# Designing a minibinder against a bacterial putative nitroreductase

The target is a bacterial putative nitroreductase TM1586 domain-containing protein.

Target sequence: MDIPFSRWHPAIERRRSRRHFDSNLPIPPETLATLDRVCNQFAPFPHARSRLVTESAESVFKGVVGSYGKVKGAPAFIAFIGDMDDPFVQEEVGYTGEGIILEATALGLNTCWVAGFFRRETVASLIDVSDKEQVLAVTPVGYAQQSESWEEKLMSRFGRSHNRLPLSKLVRGLPGEKWPDWVNVSLEAARLAPSAGNRQPWGFEVQEDGITVFVRTGGPEFNVSKRLDCGIVMLHLEVAAADCGRRGQWEFLPSPQVGKFKMYSQSVLSALTQWGR

Starting minibinder sequence: NDDPELARKFDRRMRKLLEYVKEHAEDPEDIEQAVTIVEILIMGLEIQIGGPTINVITEEQYEDVVDALEELIDEPELSPVVKQAIREVLAN

Folding the sequences together gives this model.
């Protein structure tokens, strides 16, 4: 499945982390079927996969209190599964999972990345995972309650849900006056990505042939890899670049870098268009 | 503006909040709410200082915590036991 950039780019601005869902508002079956199809078809990496589960969502979150409060009332959830033999599993799961979250957002659903505080063994019992696989994160899926919860209000007061660092604190390399328009649009979309604790651990190096994502922050990861957060931001960046007509691919890089978005040459773009890929 | 005494005061207030709710809880929700409040405040400060140990905080960071706790007293979904624990902690 190709990135549906015209659907997902507007969803970047609408996406919010929501934890309290209206259990009286079921997800329409047609909406579930669309989301399930995207979970199965958006698999850009063979070692990262997604599974929609429409049962037992409460059992995944029940009795778990962690970062930013308890998830309540969701009728469904999505599991993000990685093959732990893959050295890039974290960024691949973050990238793939954010695509699914942007599709859910485009369908009018609410979500929340949950990577550190959920019942991992309960999720593993509801889906088929191999011995080498692990559920790295989940998201509840549903319609959020109309007003923010007191937990959401408390997090917003500390700037943990909505505040984003300015690009001037995140970007190095080519100065902004030298950026083609797609670079600014892409970095603005990247800056809106969710992260564990809204920690925004990413940085961007702008070069003439692409943009490198790296882990900018030091300090602890709190049981959630910063490379997973960087995978989320990689998807945001690529969605916006594609909406500007800029196609490319990611080259994974060793720590402290994560990956470089390299634009396709004109000859590669012509071949991809001709083959229908 | 860093002050290790403010960090110790923050720690003492968080412990007192949890102890008060543990002692006076009428419902498991009371304990759940108190733990959630403390975890949000701790994580917020840990991210701001870049580490898992809150050894020093600024006066501004401490005032943000106090202001956040004061706002919670007015939340209609927060239990009366937790609101009273907040009042007791802020009274010191």
């Amino acid at each position: 499945m190709d990135i549906p950039f015209s659907r997902w780019h507007p969803a970047i601005e609408r996406r919010r982390s929501r934890r309290h869902f209206d259990s009286n508002l079921p997800i329409p079956p047609e909406t579930l079927a669309t989301l399930d199809r995207v979970c199965n078809q958006f698999a850009p990496f063979p070692h990262a996969r997604s599974r929609l589960v429409t049962e037992s969502a409460e059992s995944v979150f029940k009795g778990v209190v962690g970062s930013y409060g308890k998830v309540k009332g969701a009728p469904a959830f999505i599991a993000f599964i990685g093959d732990m033999d893959d050295p890039f599993v974290q960024e691949e799961v973050g990238y793939t999972g954010e695509g699914i979250i942007l599709e859910a957002t485009a369908l009018g659903l609410n979500t929340c990345w949950v990577a550190g505080f959920f019942r991992r063994e309960t999720v593993a019992s509801l889906i088929d995972v191999s011995d080498k696989e692990q559920v790295l994160a989940v998201t509840p899926v549903g319609y959020a309650q109309q007003s923010e919860s007191w937990e959401e209000k408390l997090m917003s007061r500390f700037g943990r849900s909505h505040n984003r660092l300015p690009l001037s604190k995140l970007v190095r390399g080519l100065p902004g006056e030298k950026w083609p328009d797609w670079v600014n649009v892409s970095l603005e979309a990247a800056r809106l990505a969710p992260s564990a604790g809204n920690r925004q651990p990413w940085g961007f190096e702008v070069q003439e042939d692409g943009i490198t994502v790296f882990v900018r922050t030091g300090g602890p990861e709190f049981n959630v890899s910063k490379r997973l957060d960087c995978g989320i931001v990689m998807l945001h960046l690529e969605v916006a670049a594609a909406d500007c007509g800029r196609r490319g691919q990611w080259e994974f890089l060793p720590s402290p870098q994560v990956g470089k978005f390299k634009m396709y040459s004109q000859s590669v773009l012509s071949a991809l268009t001709q083959w229908g890929r | 503006n860093d002050d290790p005494e403010l960090a110790r005061k923050f720690d003492r207030r968080m412990r007192k909040l949890l102890e008060y709710v543990k002692e006076h809880a009428e419902d498991p929700e009371d304990i759940e709410q108190a733990v959630t409040i403390v975890e949000i405040l701790i994580m917020g400060l840990e991210i701001q200082i870049g580490g898992p140990t809150i050894n020093v905080i600024t006066e501004e960071q401490y005032e943000d915590v106090v202001d956040a706790l004061e706002e919670l007293i007015d939340e209609p979904e927060l239990s009366p036991v937790v609101k009273q624990a907040i009042r007791e902690v802020l009274a010191n």

Every structure and outcome here is a computed prediction, and none comes from measurement.

## V35A and Q48I

We begin with two substitutions in the binder's second helix. Val35 has no steady contact with the target, and Gln48 only grazes the target's Phe158 and Arg160.

The pair is predicted to be neutral, so we keep the starting design. Ala35 makes no steady contact either, and Ile48 merely brushes Phe158. Both positions probably contribute little in this pose.

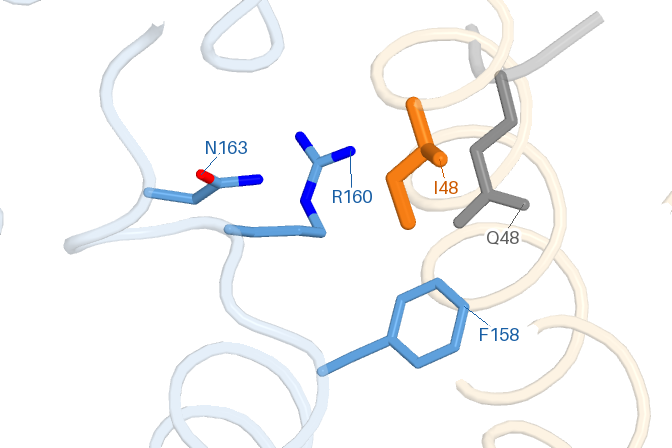
Q48I near the target's Phe158, Arg160 and Asn163, with the old side chain in gray, the new one in orange and target residues in blue. Here and below, any dashes link polar atoms that lie close in one sampled model; the text follows the consensus of the predictions, so the two can differ.

## I37M, G44K, G50E and A68E

In the binder, Ile37 rests on the target's Trp150, Gly44 skims its Arg160, and Ala68 lies against its Arg157 and Phe158. Gly50, in a loop, has no steady partner.

This design comes out ahead in the prediction and becomes the best design so far. The pose shifts, though Met37 stays on Trp150. Lys44 hydrogen-bonds to the target backbone at Met155 and Gly197 and leans on Phe158, while Glu50 reaches the target's Thr217. Glu68 meets the target's Leu154 and Phe158 and hydrogen-bonds to its Gly159 backbone. Longer side chains may be bridging gaps, but we cannot credit any one of them.

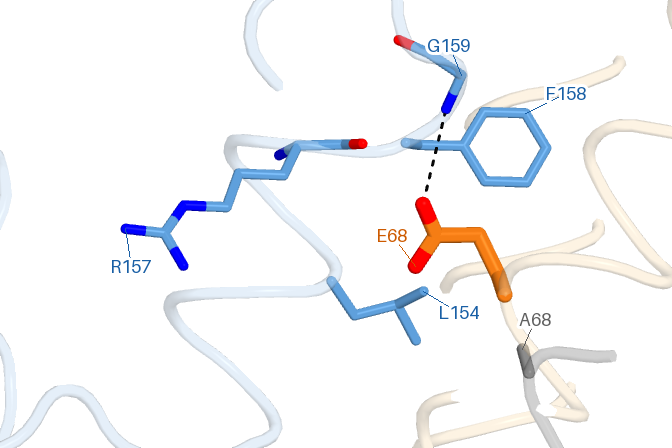
A68E beside the target's Leu154, Arg157, Phe158 and Gly159.

## E39Q, L41H, I47D and G51Y

The binder's Leu41 sits on the target's Leu154 and Phe158, and Ile47 on its Gly197 and Arg199. Glu39 lightly touches the target's Gly66 and Tyr68, as Gly51 does its Pro220.

Computed binding drops sharply, and we drop the substitutions. No reliable pose emerges, so we have no new contacts to inspect. Putting polar histidine and charged aspartate in place of two hydrophobic contacts is a plausible cause.

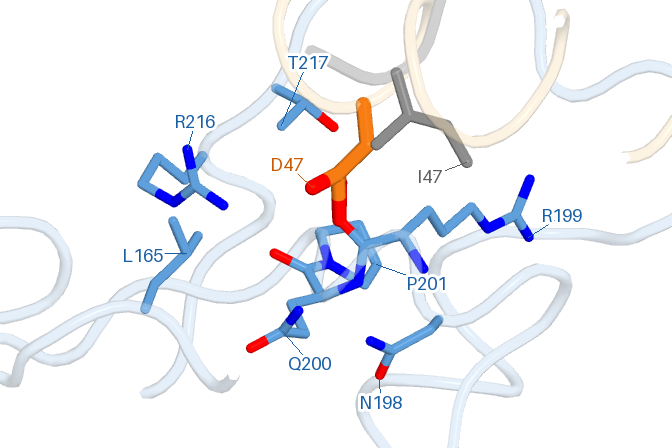
I47D with the target's Asn198, Arg199, Gln200 and Thr217 among the surrounding residues.

## L41F and G51S

Again we change the binder's Leu41, which lies on the target's Leu154 and Phe158, and Gly51, at the edge of its Pro220.

This design is predicted to bind much better, and we carry both substitutions forward. Phe41 keeps the same partners, while Ser51 only grazes the target's Gly219 and Pro220. The binder's Asp64 also comes to rest on Phe158. A broad aromatic ring may cover this hydrophobic patch more fully than leucine, although serine could contribute by changing the loop.

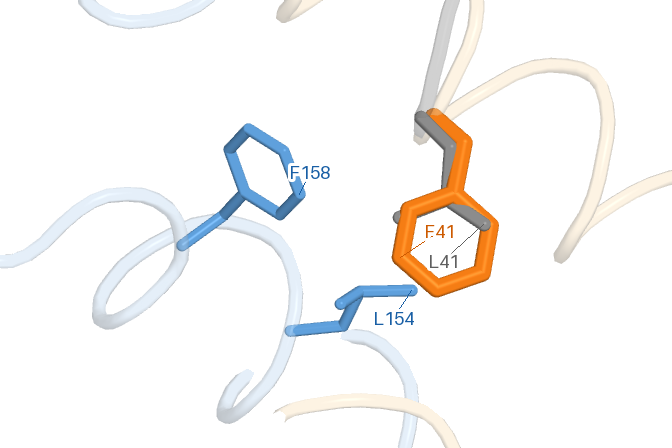
L41F next to the target's Leu154 and Phe158.

## M43W, K44R, I47W and E50S

The binder's Met43 contacts the target's Tyr68, Met155, Gly197 and Phe222, and Ile47 contacts Gly197, Arg199 and Phe222. Lys44 hydrogen-bonds to the target backbone at Met155 and Gly197, and Glu50 does so at Gly218.

The set is predicted to be strongly deleterious and is left behind. Trp43 hydrogen-bonds to the target's Ser67, and Trp47 spreads from its Ala196 and Gly197 across to Val224. Yet Arg44 and Ser50 lose the backbone bonds and hardly touch the target. The two large rings may keep their neighbors from seating closely.

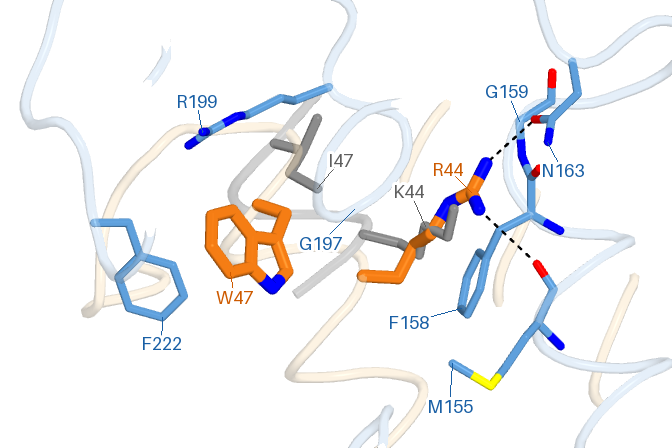
I47W and K44R among the target's Met155, Phe158, Gly197, Arg199 and Phe222.

## E77T and L78I

Now we move to the loop after the binder's third helix. Glu77 touches the target's Ser149 and hydrogen-bonds to its Trp150 backbone, close to the like charge of its Glu151. Leu78 rests on Trp150.

Computed binding hardly moves, and the best design so far stands. Ile78 keeps the tryptophan contact, while Thr77 just brushes it. Losing a hydrogen bond may offset the relief of charge repulsion.

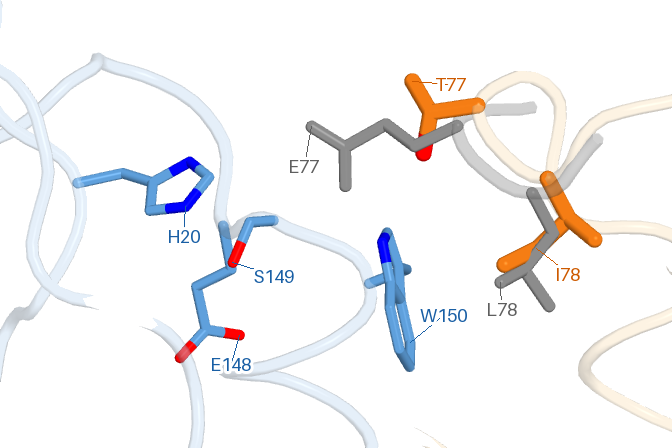
E77T and L78I near the target's Glu148, Ser149 and Trp150.

## E29G, E32S, S51I and E60K

The binder's Glu32 forms a salt bridge with the target's Lys70, which Glu29 only approaches. Ser51 skims the target's Gly219 and Pro220, and Glu60 has no steady contact.

These substitutions are expected to hurt badly, so none is kept. The binder cannot be placed with confidence. Removing the salt bridge may matter, as may putting a flexible glycine into a helix.

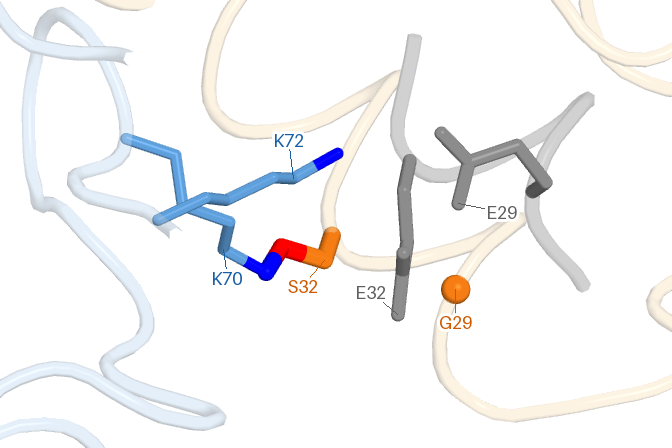
E32S and E29G with the target's Lys70 and Lys72.

## E39R, E46Q, P52A and L72P

Here the binder's Glu39 lies on the target's Tyr68, and Leu72 on its Trp150. Glu46 grazes the target's Pro220 and Phe222, and Pro52 grazes Pro220.

The design falls far behind in the prediction and is set aside, with no dependable pose. Proline lacks the backbone hydrogen that a helix needs, so it may disrupt the binder's third helix. The charge reversal at position 39 is another suspect.

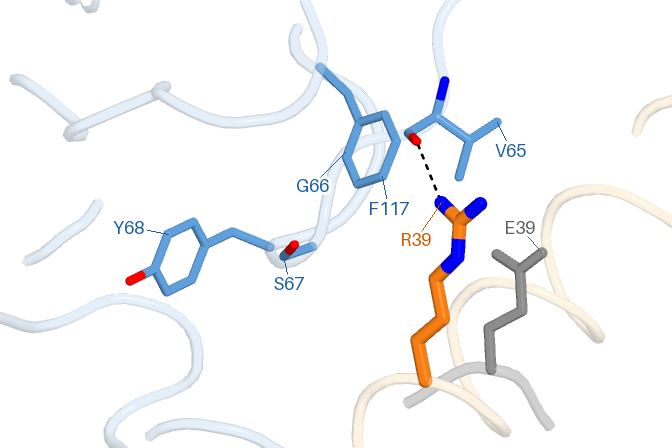
E39R beside the target's Gly66, Ser67, Tyr68 and Phe117.

## K44T and P52E

The binder's Lys44 hydrogen-bonds to the target backbone at Met155 and Gly197 and lies against Met155 and Phe158. Pro52 makes only glancing contact with the target's Pro220.

Computed binding goes up, making this the best design so far. Thr44 still touches Phe158 but now hydrogen-bonds to the target's Tyr68, and Glu52 settles against its Pro220 and Phe222. The binder's Met43 trades the target's Met155 and Gly197 for Phe117. Lysine's backbone bonds thus appear replaceable, and the gain could come from the compact threonine, the closer loop contact, or both.

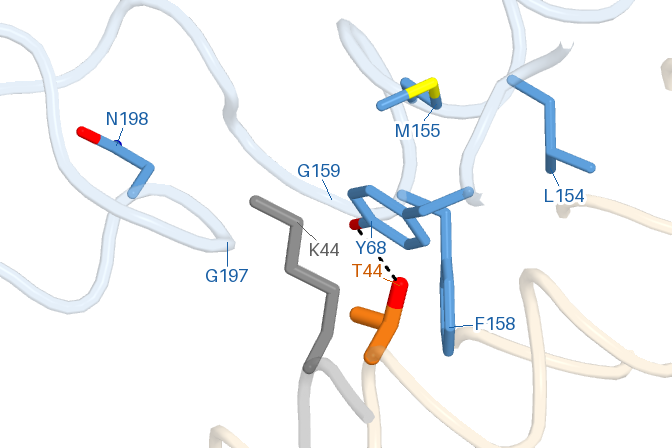
K44T among the target's Tyr68, Met155, Phe158 and Gly197.

## F41I, E46I, D64Y and E75Y

The binder's Phe41 covers the target's Leu154 and Phe158, and Glu46 rests on its Phe222. Asp64 touches Phe158 and pairs with the target's Arg160, while Glu75 touches its Trp150 and pairs with its Lys153 and Arg157.

This design is predicted to bind much worse, and we discard it. Ile46 stays on Phe222, but Ile41 scarcely reaches its partners. Both tyrosines hydrogen-bond to the target backbone, at the cost of the acids' salt bridges. Those new bonds probably cannot repay the lost charge pairing and hydrophobic cover.

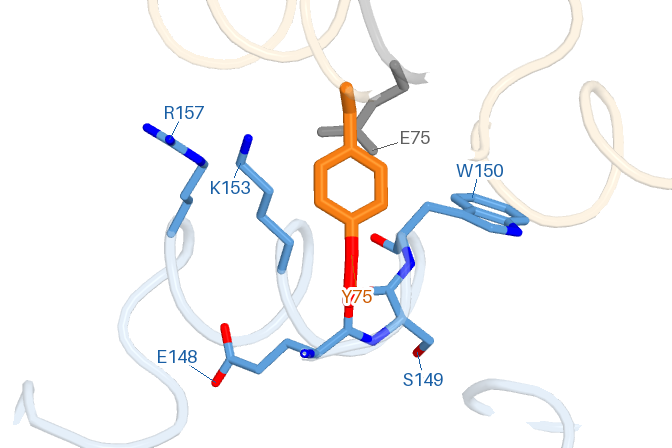
E75Y near the target's Glu148, Trp150, Lys153 and Arg157.

## E39I, I40L, T44Y and E46A

Along the binder's second helix, Glu39 hydrogen-bonds to the target's Gly66 backbone, and Ile40 contacts its Glu151, Leu154 and Met155. Thr44 bonds to the target's Tyr68 and touches its Phe158, and Glu46 lies on its Phe222.

The prediction is essentially a tie, so we stay with the best design so far. Ile39 loses its hydrogen bond, Leu40 keeps Glu151 and Leu154, and Ala46 still meets Phe222. Tyr44 gives up the Tyr68 bond but stretches across the target's Met155, Phe158, Gly159 and Gly197. Either these positions are tolerant, or gains and losses cancel.

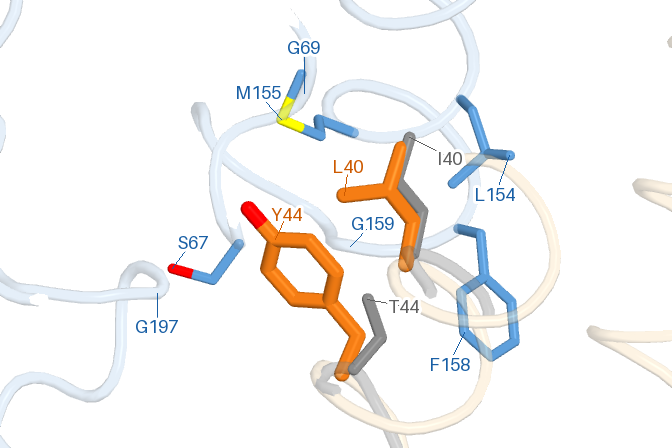
I40L and T44Y with the target's Leu154, Met155, Phe158, Gly159 and Gly197.

## I47F and E71I

The binder's Ile47 nestles against the target's Gly197, Arg199 and Phe222, while Glu71 only brushes its Arg157.

The pair comes out far behind in the prediction and is not adopted. Phe47 adds the target's Ala196 to its partners, and Ile71 rests on Arg157. However, the binder's Glu52 loses the target's Pro220 and Phe222. The larger ring may be displacing the neighboring loop.

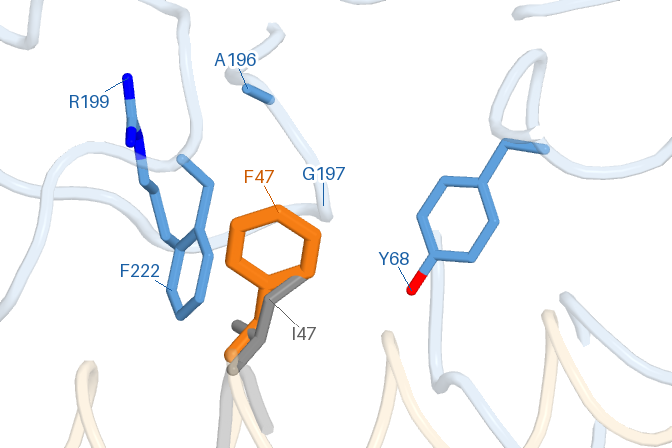
I47F among the target's Tyr68, Ala196, Gly197, Arg199 and Phe222.

## I47F and D64E

We again replace the binder's Ile47, which meets the target's Gly197, Arg199 and Phe222. This time Asp64 changes too, from its place against the target's Phe158 and Arg160.

Once more computed binding goes down steeply, and neither substitution stays. Glu64 preserves the packing and the salt bridge, while Phe47 also reaches the target's Tyr68 and Ala196. Again the binder's Glu52 loses its hold, even as Glu50 pairs with the target's Lys226. I47F is never tested alone, but the repeated pattern suggests that an aromatic ring is too bulky here.

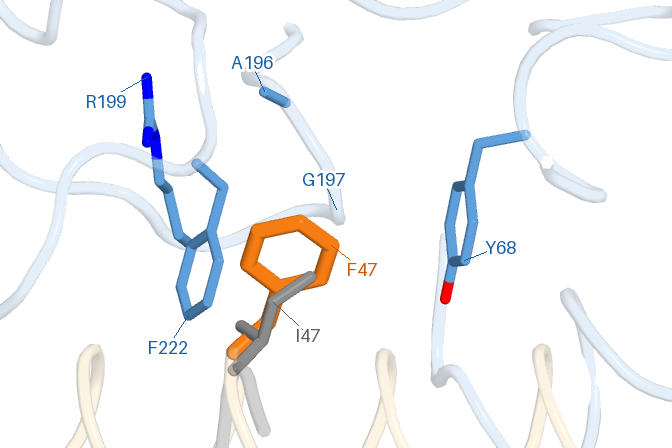
A close-up of I47F with the target's Tyr68, Ala196, Gly197, Arg199 and Phe222.

## M37I and E68L

The binder's Met37 lies on the target's Trp150. Glu68 touches the target's Leu154 and forms a salt bridge with its Arg157.

We expect these substitutions to hurt considerably, and keep neither. Ile37 remains on Trp150, and Leu68 contacts Leu154, Arg157 and the target's Phe158 without the salt bridge. That loss is a possible cause, but the binder's Glu71 takes up a bridge to Arg157, so the contacts do not fully explain the drop.

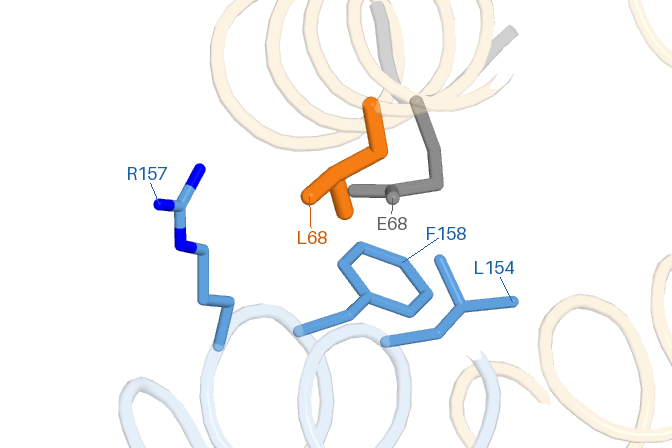
E68L beside the target's Leu154, Arg157 and Phe158.

## Q33Y and F41L

The binder's Gln33 rests on the target's Trp150, and Phe41 on its Leu154 and Phe158.

Predicted binding is far worse, with no trustworthy pose, so both original residues stay. The result fits a preference for phenylalanine at position 41. Earlier designs do find a pose with leucine there, however, so Tyr33 may share responsibility by crowding Trp150.

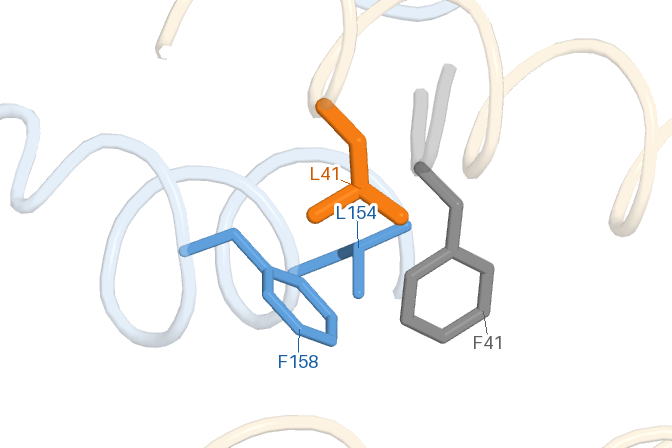
F41L next to the target's Leu154 and Phe158.

## Q33E, I40H, D64N and E71D

The binder's Gln33 touches the target's Trp150, and Ile40 its Glu151, Leu154 and Met155. Asp64 lies on the target's Phe158 and pairs with its Arg160, while Glu71 skims its Arg157.

The combination is predicted to be highly deleterious and is not carried forward. Without a convincing pose, we can only infer why. Histidine brings polarity to a largely hydrophobic contact, and asparagine removes the charge facing Arg160.

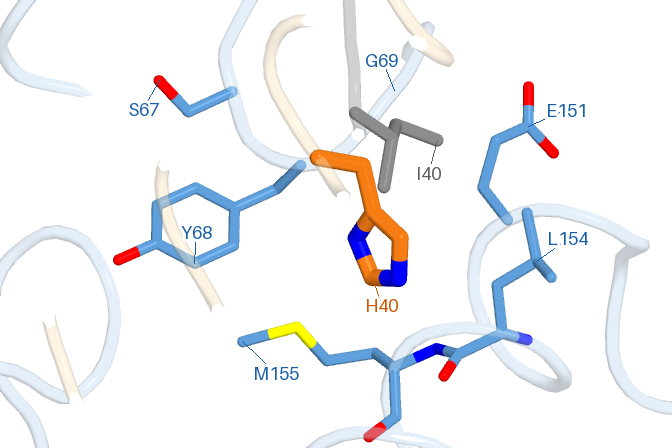
I40H among the target's Tyr68, Glu151, Leu154 and Met155.

## What this target wants from a binder

The best design overall is the one produced by K44T and P52E, and it is predicted to bind far better than the start, with a confident interface. It carries I37M, L41F, G44T, G50E, G51S, P52E and A68E.

Final sequence: NDDPELARKFDRRMRKLLEYVKEHAEDPEDIEQAVTMVEIFIMTLEIQIESETINVITEEQYEDVVDELEELIDEPELSPVVKQAIREVLAN

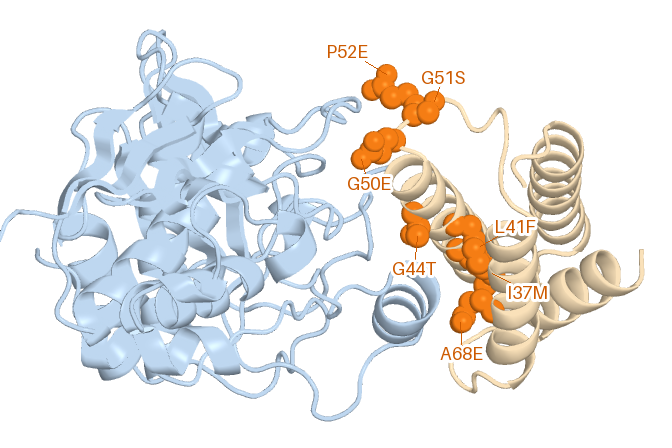
The whole final complex, with the target in pale blue, the binder in pale orange and the side chains that differ from the start as orange spheres.

The predictions favor hydrophobic cover over the target's Trp150, Leu154, Met155 and Phe158. The binder's Gln33, Thr36, Met37 and Leu78 gather on Trp150. Over the rest of that patch, position 40 takes isoleucine or leucine and position 41 does best with phenylalanine, supported by Leu45, Val65 and Leu72. The binder's Thr44 hydrogen-bonds to the target's Tyr68, though tyrosine at 44 also appears tolerated. Position 47 favors isoleucine against the target's Gly197, Arg199 and Phe222, with the binder's Glu52 resting on Pro220 and Phe222 alongside.

Around this core, the predictions favor acids facing the target's basic residues. The binder's Glu32 pairs with Lys70, Asp64 with Arg160, Glu68 with Arg157, and Glu75 with Lys153 and Arg157.

Because every substitution comes with others, the cautions are inferences too. The predictions disfavor an aromatic ring or aspartate at binder position 47, histidine at 40 or 41, smaller side chains at 41, helix-breaking residues, and the loss of those salt bridges, even when the replacement touches more of the target.